Client: The target is a Bacteroidales transcription termination/antitermination NusG family protein: MSDNHIHPSTRPATKNVDRAGGVPTPRWHVAIVNHNAEHTIARTIAAQGIPTYVASQPQLRIWRDGRRRHIDHVVIPSTIFIHCTEPQRRTLLQTTPGLHRFLIDRATATPPRPATIPGQQIQRLRFML

The starting antibody Fv, numbered sequentially along each chain, is: VH: EVQLVESGGGLVQPGGSLRLSCAASGFEFDEAFMHWVRQAPGKGLEWVASIFPSLNLIYYADSVKGRFTISADTSKNTAYLQMNSLRAEDTAVYYCARPPVDSSGSPFAYWGQGTLVTVSS VL: DIQMTQSPSSLSASVGDRVTITCRASQSIDYSLAWYQQKPGKAPKLLIYSYDTLQSGVPSRFSGSRSGTDFTLTISSLQPEDFATYYCQQRSSNNRYTFGQGTKVEIK

Predicted complex (target, then binder):
């Protein structure tokens, strides 16, 4: 197993680690949330020490009354990414209003399981946006 | 297998008190909500209270706030509903319920059999 | 508070009929709406969660859908064992829960 994310303050883990050593490994999960609540829900989760990412871009918005403001436009609506273990994922579903489900991988998994995204793809999104 | 068994129901006078218990098995007790839902005779379902034991998150319906207290004893895998200042409109079957073990979003996937509370002079 | 209004309050149908029950929320809610079946003298049974996902073991004749704040439970071909009362249920932004008032389905 390769570990493609290197913590700035720690050396890469050397373990076989979806399951290695009985310690759950955080994975990037795809959460479906209420529309326009993406940043608020992501911040609530991040405040618990669970990393999140919202795919967003700075955008200048001009209202009809002439006000101008930079906003952080969400480019994948109703979607946030959460770096969590399976127990954390189940707890978040129960405790986070406005988080209604996680995407499930039915195509390649038997039995179906929560879809996960390689950390490289998350870093690629951050770079492009 | 998830199992939930309520107990402690009975007949009580208005203004009285009663404590319900929900004994749970077959899951990680302290890492999930436990809920109380009641149903007055011939009426619909009404959510009453919820507790997430490990986080000590507690919520009440407005109709019972200040009179009812939900609690849990994780060493006994049991949730409790302390009901004080009981009124006739609290007469109902009281169910405990909990969410599924898997990734579903439903809070009430598993239900006990219910215990009847009758508040009557 | 969010109000959940079910319609109809009751209905009669024959075996084989398509039955539709609607639950309307008074304001926008999260998508975690669920449907329950309750038979006399029994605890409720979860049918559908996340407005459209069948619980394990529930027959495929049950389905759920959403249009705006209107949520629909459909029984495509009613069976004798489907005689029951049906409830919708939602979770608010403050982790409070509300059920619809129920829809009684009677077999003609």
């Amino acid at each position: 197993m390769s570990d493609n994310h290197i913590h700035p303050s720690t050396r890469p883990a050397t373990k076989n680690v979806d399951r290695a050593g009985g310690v759950p490994t955080p994975r990037w999960h795809v959460a479906i949330v209420n529309h326009n609540a993406e940043h608020t829900i992501a911040r609530t989760i991040a405040a618990q020490g669970i990393p999140t990412y919202v795919a967003s871009q700075p955008q200048l918005r001009i209202w009809r009354d002439g006000r101008r403001r930079h906003i952080d436009h969400v480019v994948i609506p109703s979607t946030i990414f959460i770096h969590c273990t399976e127990p954390q994922r189940r707890t978040l579903l129960q405790t986070t209003p406005g988080l209604h489900r996680f995407l499930i991988d039915r195509a390649t998994a038997t039995p179906p399981r929560p879809a996960t995204i390689p950390g490289q793809q998350i870093q690629r999104l951050r770079f492009m946006l | 297998e998830v199992q939930l068994v309520e107990s402690g129901g009975g007949l009580v006078q208005p203004g009285g008190s009663l404590r319900l218990s929900c004994a749970a098995s077959g899951f990680e007790f302290d890492e999930a909500f436990m809920h109380w839902v009641r149903q007055a005779p011939g009426k619909g379902l009404e959510w009453v209270a919820s507790i997430f034991p490990s986080l000590n998150l507690i919520y009440y319906a407005d109709s019972v706030k200040g009179r009812f207290t939900i609690s849990a004893d994780t060493s006994k895998n049991t949730a409790y509903l302390q009901m004080n200042s009981l009124r006739a409109e609290d007469t109902a079957v009281y169910y405990c319920a909990r969410p599924p073990v898997d990734s579903s979003g439903s809070p009430f996937a598993y239900w006990g059999q219910g215990t009847l509370v009758t508040v009557s002079s | 508070d969010i109000q959940m209004t079910q319609s109809p309050s009751s209905l009669s149908a024959s075996v084989g009929d398509r039955v539709t029950i609607t639950c309307r929320a008074s304001q926008s809610i999260d998508y975690s709406l669920a449907w329950y079946q309750q038979k006399p003298g029994k605890a409720p049974k979860l049918l559908i969660y996340s407005y459209d996902t069948l619980q394990s073991g529930v027959p495929s004749r049950f389905s759920g859908s959403r249009s705006g704040t209107d949520f629909t439970l459909t029984i495509s071909s009613l069976q004798p064992e489907d005689f029951a009362t049906y409830y919708c249920q939602q979770r608010s932004s403050n982790n409070r829960y509300t059920f619809g008032q129920g829809t009684k389905v009677e077999i003609k």

Consultant: Every structure and binding outcome here comes from computation, not experiment.

Client: Do VH P99→L and VL R91→M hurt predicted binding?

Consultant: Yes, badly. In the parent, VH P99 rests against target Q94, and VL R91 hydrogen-bonds to the target backbone at L93, Q94, T96 and L99. Methionine cannot donate those bonds, a plausible cost, though the variant has no reliable pose to check.

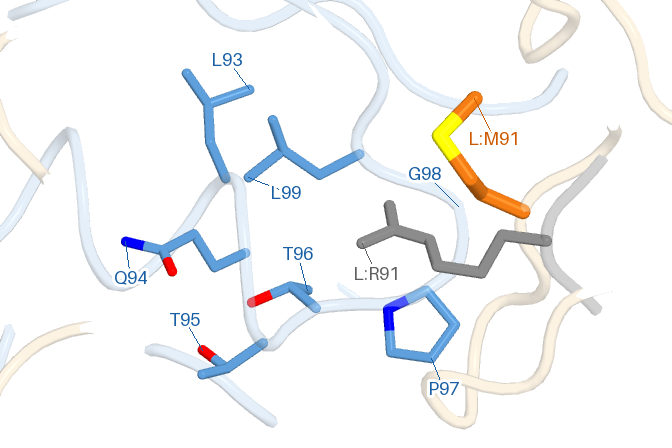
VL R91→M on the parent's pose near target L93–L99, with the old side chain gray, the new orange and the target blue. These views use one predicted model apiece and draw its polar contacts as dashes; a bond that most other predictions lack is treated as absent in the text.

Client: True or false: VH F52→L with VL R91→V strengthens predicted binding.

Consultant: False; it gets far weaker, with no dependable pose. The parent's VH F52 ring lies against target T91, Q94 and T95. Leucine offers less surface, and valine lacks arginine's reach and hydrogen bonding, so either could be responsible.

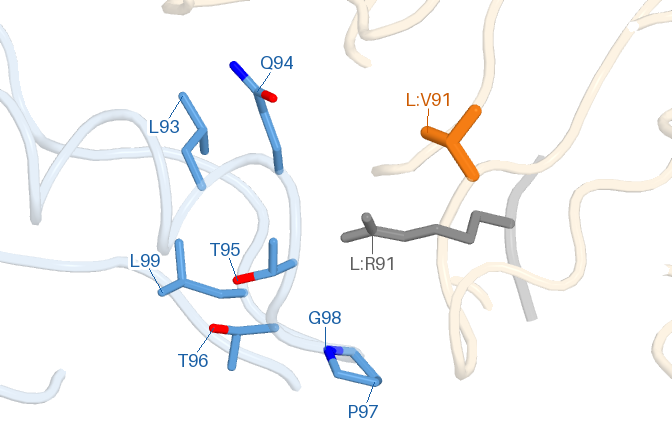
VL R91→V beside target L93–L99.

Client: Is modelled binding better after VH F33→L and VL D30→N, or not?

Consultant: Not. It's worse. VH F33 contacts target Q94 and T95 and bonds to Q94 through its backbone, while VL D30 only grazes target N34 and G98. The variant's placement is uncertain, so I can't separate the lost ring from the lost charge.

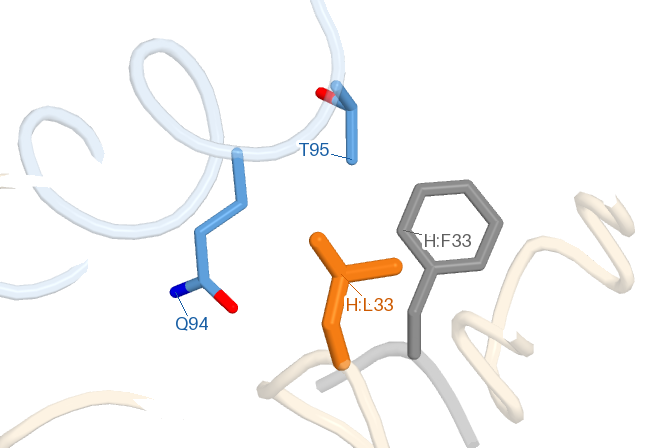
VH F33→L beside target Q94 and T95.

Client: Would swapping the parent for the VH F33→H, VL R91→I variant improve our hit?

Consultant: No, a large predicted setback, without a trustworthy pose. Histidine puts a more polar ring against target Q94 and T95, and isoleucine again removes the arginine's bonds to the target backbone.

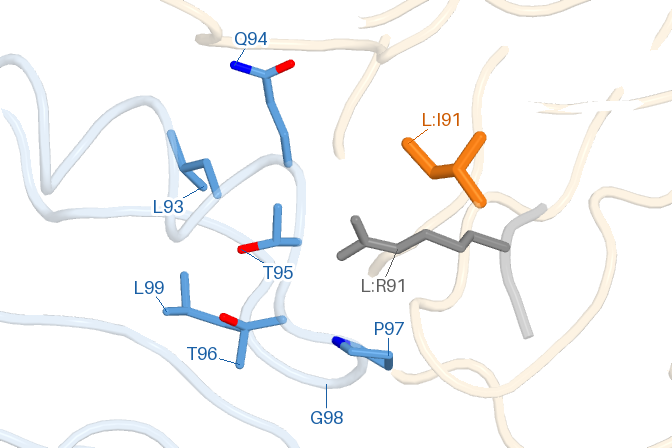
VL R91→I on the parent's pose, near target L93–L99.

Client: Following VH F52→Q and VL Y31→E, how does the binder compare with the parent?

Consultant: It is predicted to bind far worse. Flexible polar side chains replace the VH ring over target T91, Q94 and T95 and the VL ring against target H100. Lost packing may be the cause, but no clear pose emerges.

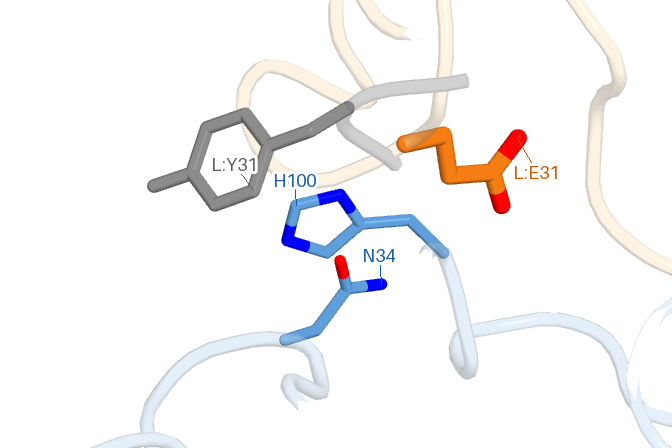
VL Y31→E on the parent's pose, near target N34 and H100.

Client: Does the VL Y31→F, VL R91→E variant bind more tightly than the parent?

Consultant: No; computed binding is much weaker, and the pose unresolved. Phenylalanine keeps a ring for target H100, whereas glutamate brings negative charge toward backbone oxygens that likely accepted the arginine's bonds. I suspect the glutamate, although VL R91 is never changed alone.

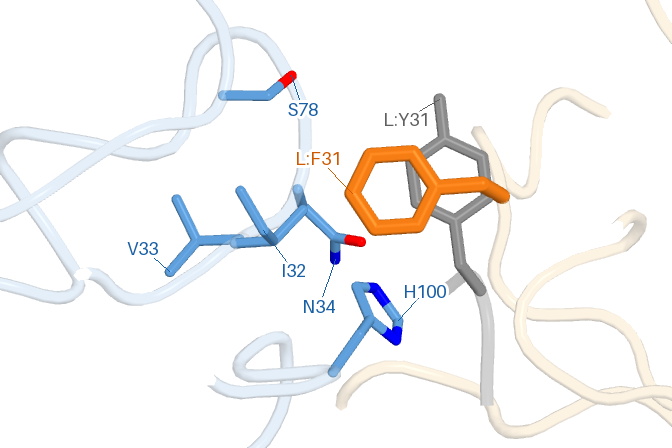
VL Y31→F beside target I32, N34 and H100.

Client: Do VH G105→D and VL S50→N hurt binding?

Consultant: Yes, severely, in the prediction. VH G105, in CDR-H3, has no stable target contact, and VL S50 just brushes target H100 and R101. Those contacts don't explain it, and the variant has no settled pose.

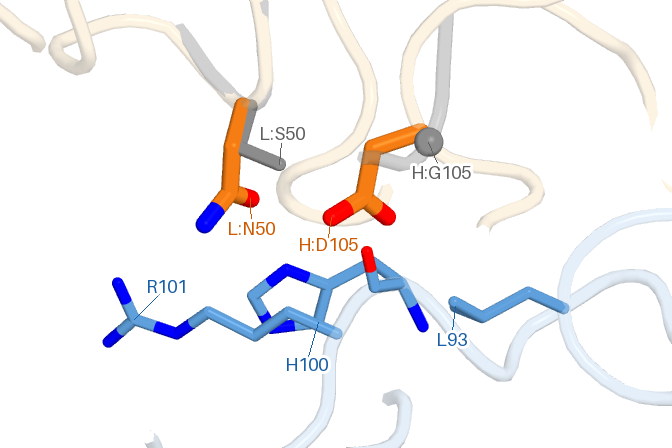
VH G105→D and VL S50→N on the parent's pose, near target L93, H100 and R101.

Client: True or false: VH F33→L with VL I29→L strengthens binding.

Consultant: False; predicted binding is essentially unchanged. VH L33 keeps the phenylalanine's contacts with target Q94 and T95, suggesting the ring is dispensable here. The binder shifts, and VL 29, previously without steady contact, bonds through its backbone to target N34. VH P99 leaves target Q94 as the VH P100 backbone bonds to it. VH D102 pairs with target R89 but nears the like-charged E86. We keep the original parent.

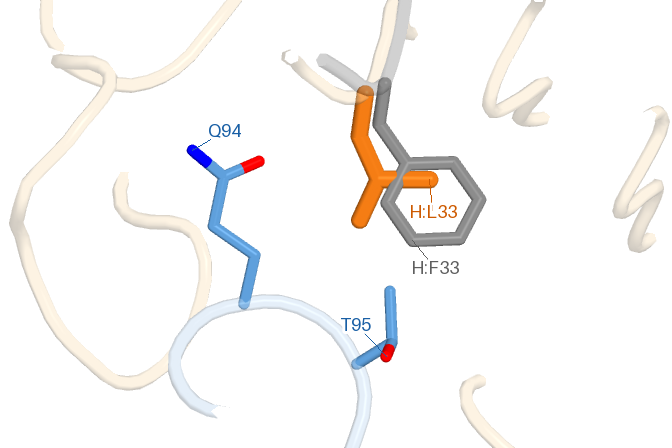
VH F33→L beside target Q94 and T95, with the old binder laid onto the new pose.

Client: Is binding better after VH A32→H and VL Y31→L, or not?

Consultant: Better, yes, as modelled, so this becomes the parent. VH 32 still only skims target Q94, and VL 31 still meets target H100. The gain may come from a shifted pose: VH D102 forms a salt bridge with target R89, and VH S104 touches target L93 and bonds to the H100 backbone, although VH P99 loses target Q94.

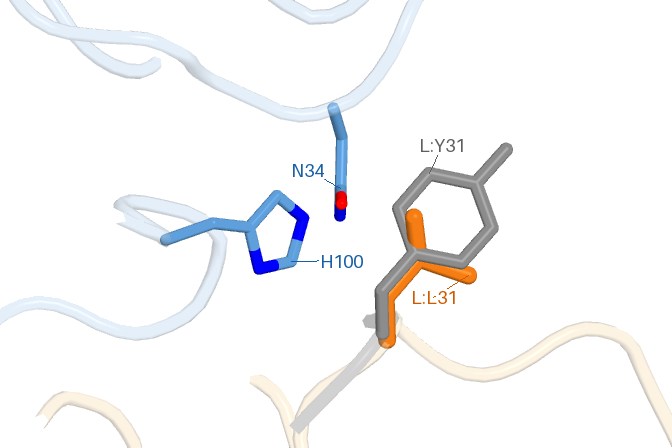
VL Y31→L near target N34 and H100, with the old binder laid onto the new pose.

Client: Would swapping the parent for the VH Y59→K, VL S92→E variant improve our hit?

Consultant: No, a major predicted setback, with no credible pose. VH Y59 has no lasting contact and VL S92 hardly reaches target P97, so the contacts leave this unexplained.

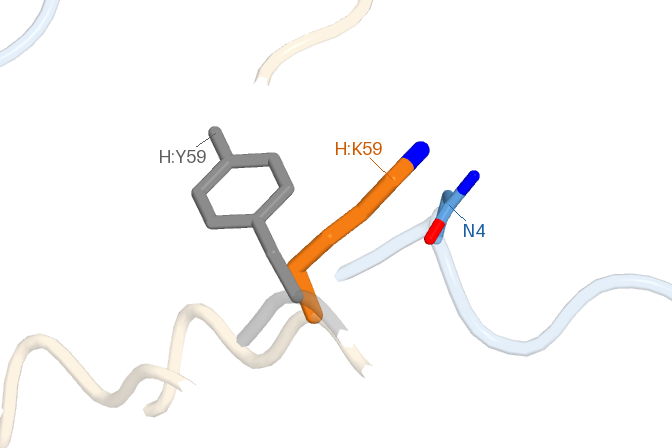
VH Y59→K on the parent's pose, with target N4.

Client: Following VH F52→T and VL L31→S, how does the binder compare with the parent?

Consultant: It is expected to bind comparably, so the parent stays. Threonine keeps target T91 and T95 but loses Q94, and serine loses target H100. As the pose moves, VH L57 leaves target T95, and VH E31 trades its bond to target Q94 for one to T91, contact with P87 and a salt bridge with R90. Those gains may offset the smaller side chains.

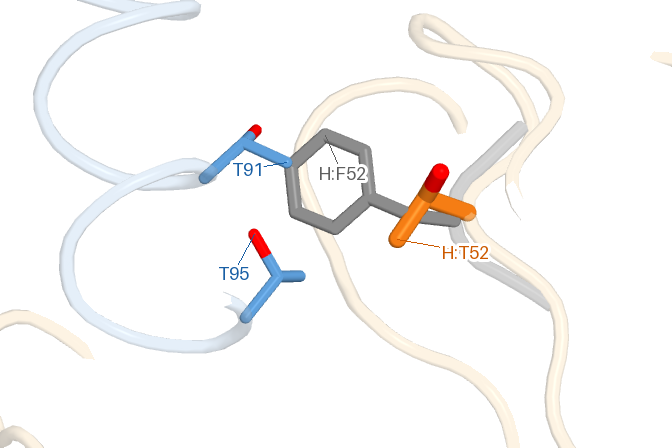
VH F52→T beside target T91 and T95, with the old binder laid onto the new pose.

Client: Does the VH D102→Y, VL D30→E variant bind more tightly than the parent?

Consultant: No; predicted binding is far weaker. Tyrosine cannot keep the salt bridge with target R89. VL D30 sits against target G98 and bonds to its backbone, which the longer glutamate may overshoot. Without a reliable pose, both remain suspects.

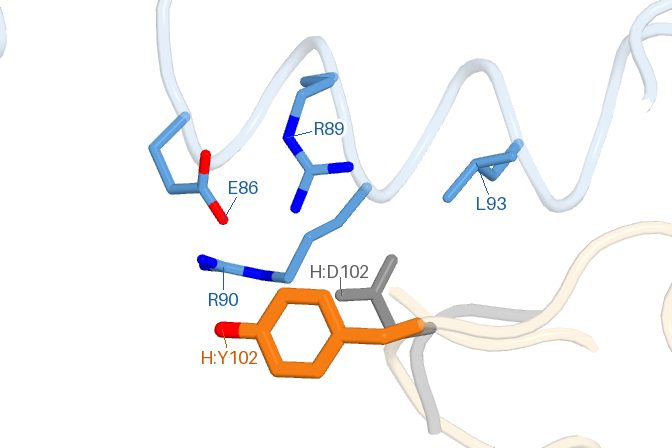
VH D102→Y beside target E86, R89, R90 and L93.

Client: Do VL L31→M and VL T53→E hurt binding?

Consultant: No, they are predicted to help, and both carry forward. Flexible methionine reaches target I32 as well as H100. VL 53, formerly without steady contact, now forms a salt bridge with target R101. Either may contribute, as may the shifted pose: VH P99 and V101 meet target Q94, and VH V101 also meets R90. Meanwhile VH F52, D102 and S104 lose target T91, R89 and L93, respectively.

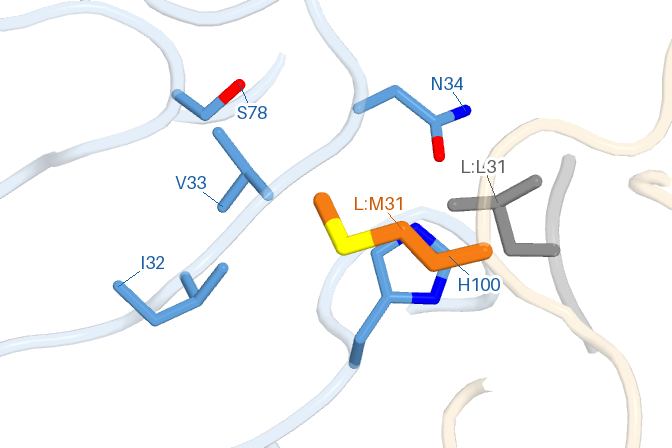
VL L31→M beside target I32, N34 and H100.

Client: True or false: VH P107→R with VL M31→Y strengthens binding.

Consultant: True, computed binding improves, making this the parent. The restored tyrosine lies against target N34 instead of I32 and H100. VH 107 has no steady contact before or after, though removing proline might let CDR-H3 resettle. In the new pose, VH F52 regains target T91, and the VH P100 backbone bonds to target Q94 while VH E31 and P99 let go of it. VH V101 leaves target R90, and VH D102 nears target E86. Neither change can be credited separately.

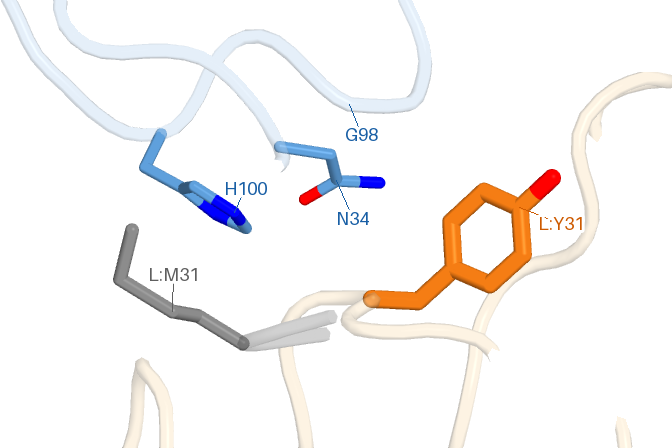
VL M31→Y near target N34, G98 and H100, with the old binder laid onto the new pose.

Client: Is binding better after VH E31→D and VL S93→R, or not?

Consultant: Not better; about the same in the prediction, so neither is kept. The pose shifts, but both remain peripheral: VH 31 goes from grazing target T91 and Q94 to Q94 alone, and VL 93 still just brushes target P97.

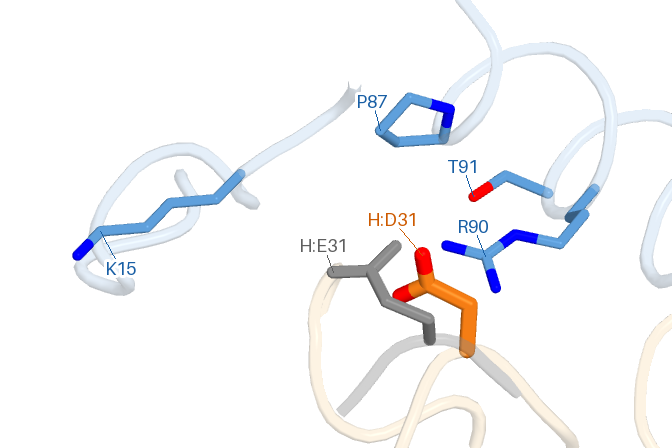
VH E31→D near target P87, R90 and T91.

Client: Which design comes out best?

Consultant: The one carrying VH A32→H, VH P107→R and VL T53→E, predicted to bind far better than the start: VH: EVQLVESGGGLVQPGGSLRLSCAASGFEFDEHFMHWVRQAPGKGLEWVASIFPSLNLIYYADSVKGRFTISADTSKNTAYLQMNSLRAEDTAVYYCARPPVDSSGSRFAYWGQGTLVTVSS VL: DIQMTQSPSSLSASVGDRVTITCRASQSIDYSLAWYQQKPGKAPKLLIYSYDELQSGVPSRFSGSRSGTDFTLTISSLQPEDFATYYCQQRSSNNRYTFGQGTKVEIK

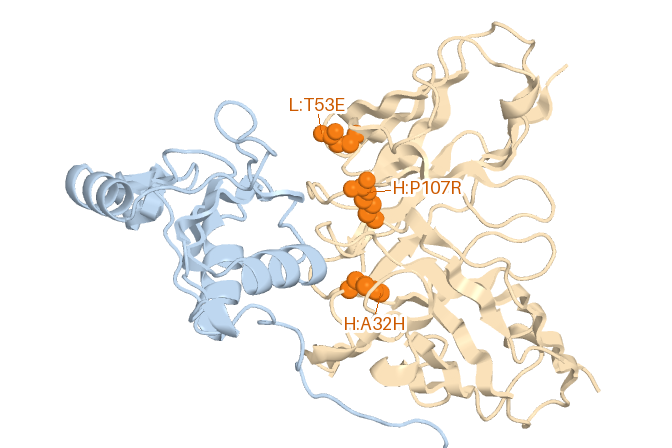
The final complex, target pale blue and binder pale orange, with side chains that differ from the start as orange spheres.

Client: What does this target want from a binder?

Consultant: The predictions favor a close fit around target Q94, T95 and P97. Target Q94 takes backbone-mediated hydrogen bonds with VH F33, P100, S103 and G105, so loop shape probably matters greatly. VH F33, F52 and L57 supply hydrophobic packing over target T95, though smaller residues at VH 33 and 52 are tolerated in some combinations. VL R91 and N95 bond to the target backbone and flank target P97, favoring hydrogen-bond donors there.

At the edges, the improved designs carry a sizeable uncharged residue at VL 31. Acidic VH D102 suits target R89, despite nearby E86. VL E53 can pair with target R101, though that is not among the final design's main contacts.

Avoid replacing VL R91, since every variant without it fares far worse in prediction. Be wary of a bulky, uncharged VH 102 and of new charges at VH 59, VH 105, VL 31 or VL 92, remembering that each warning comes from paired changes.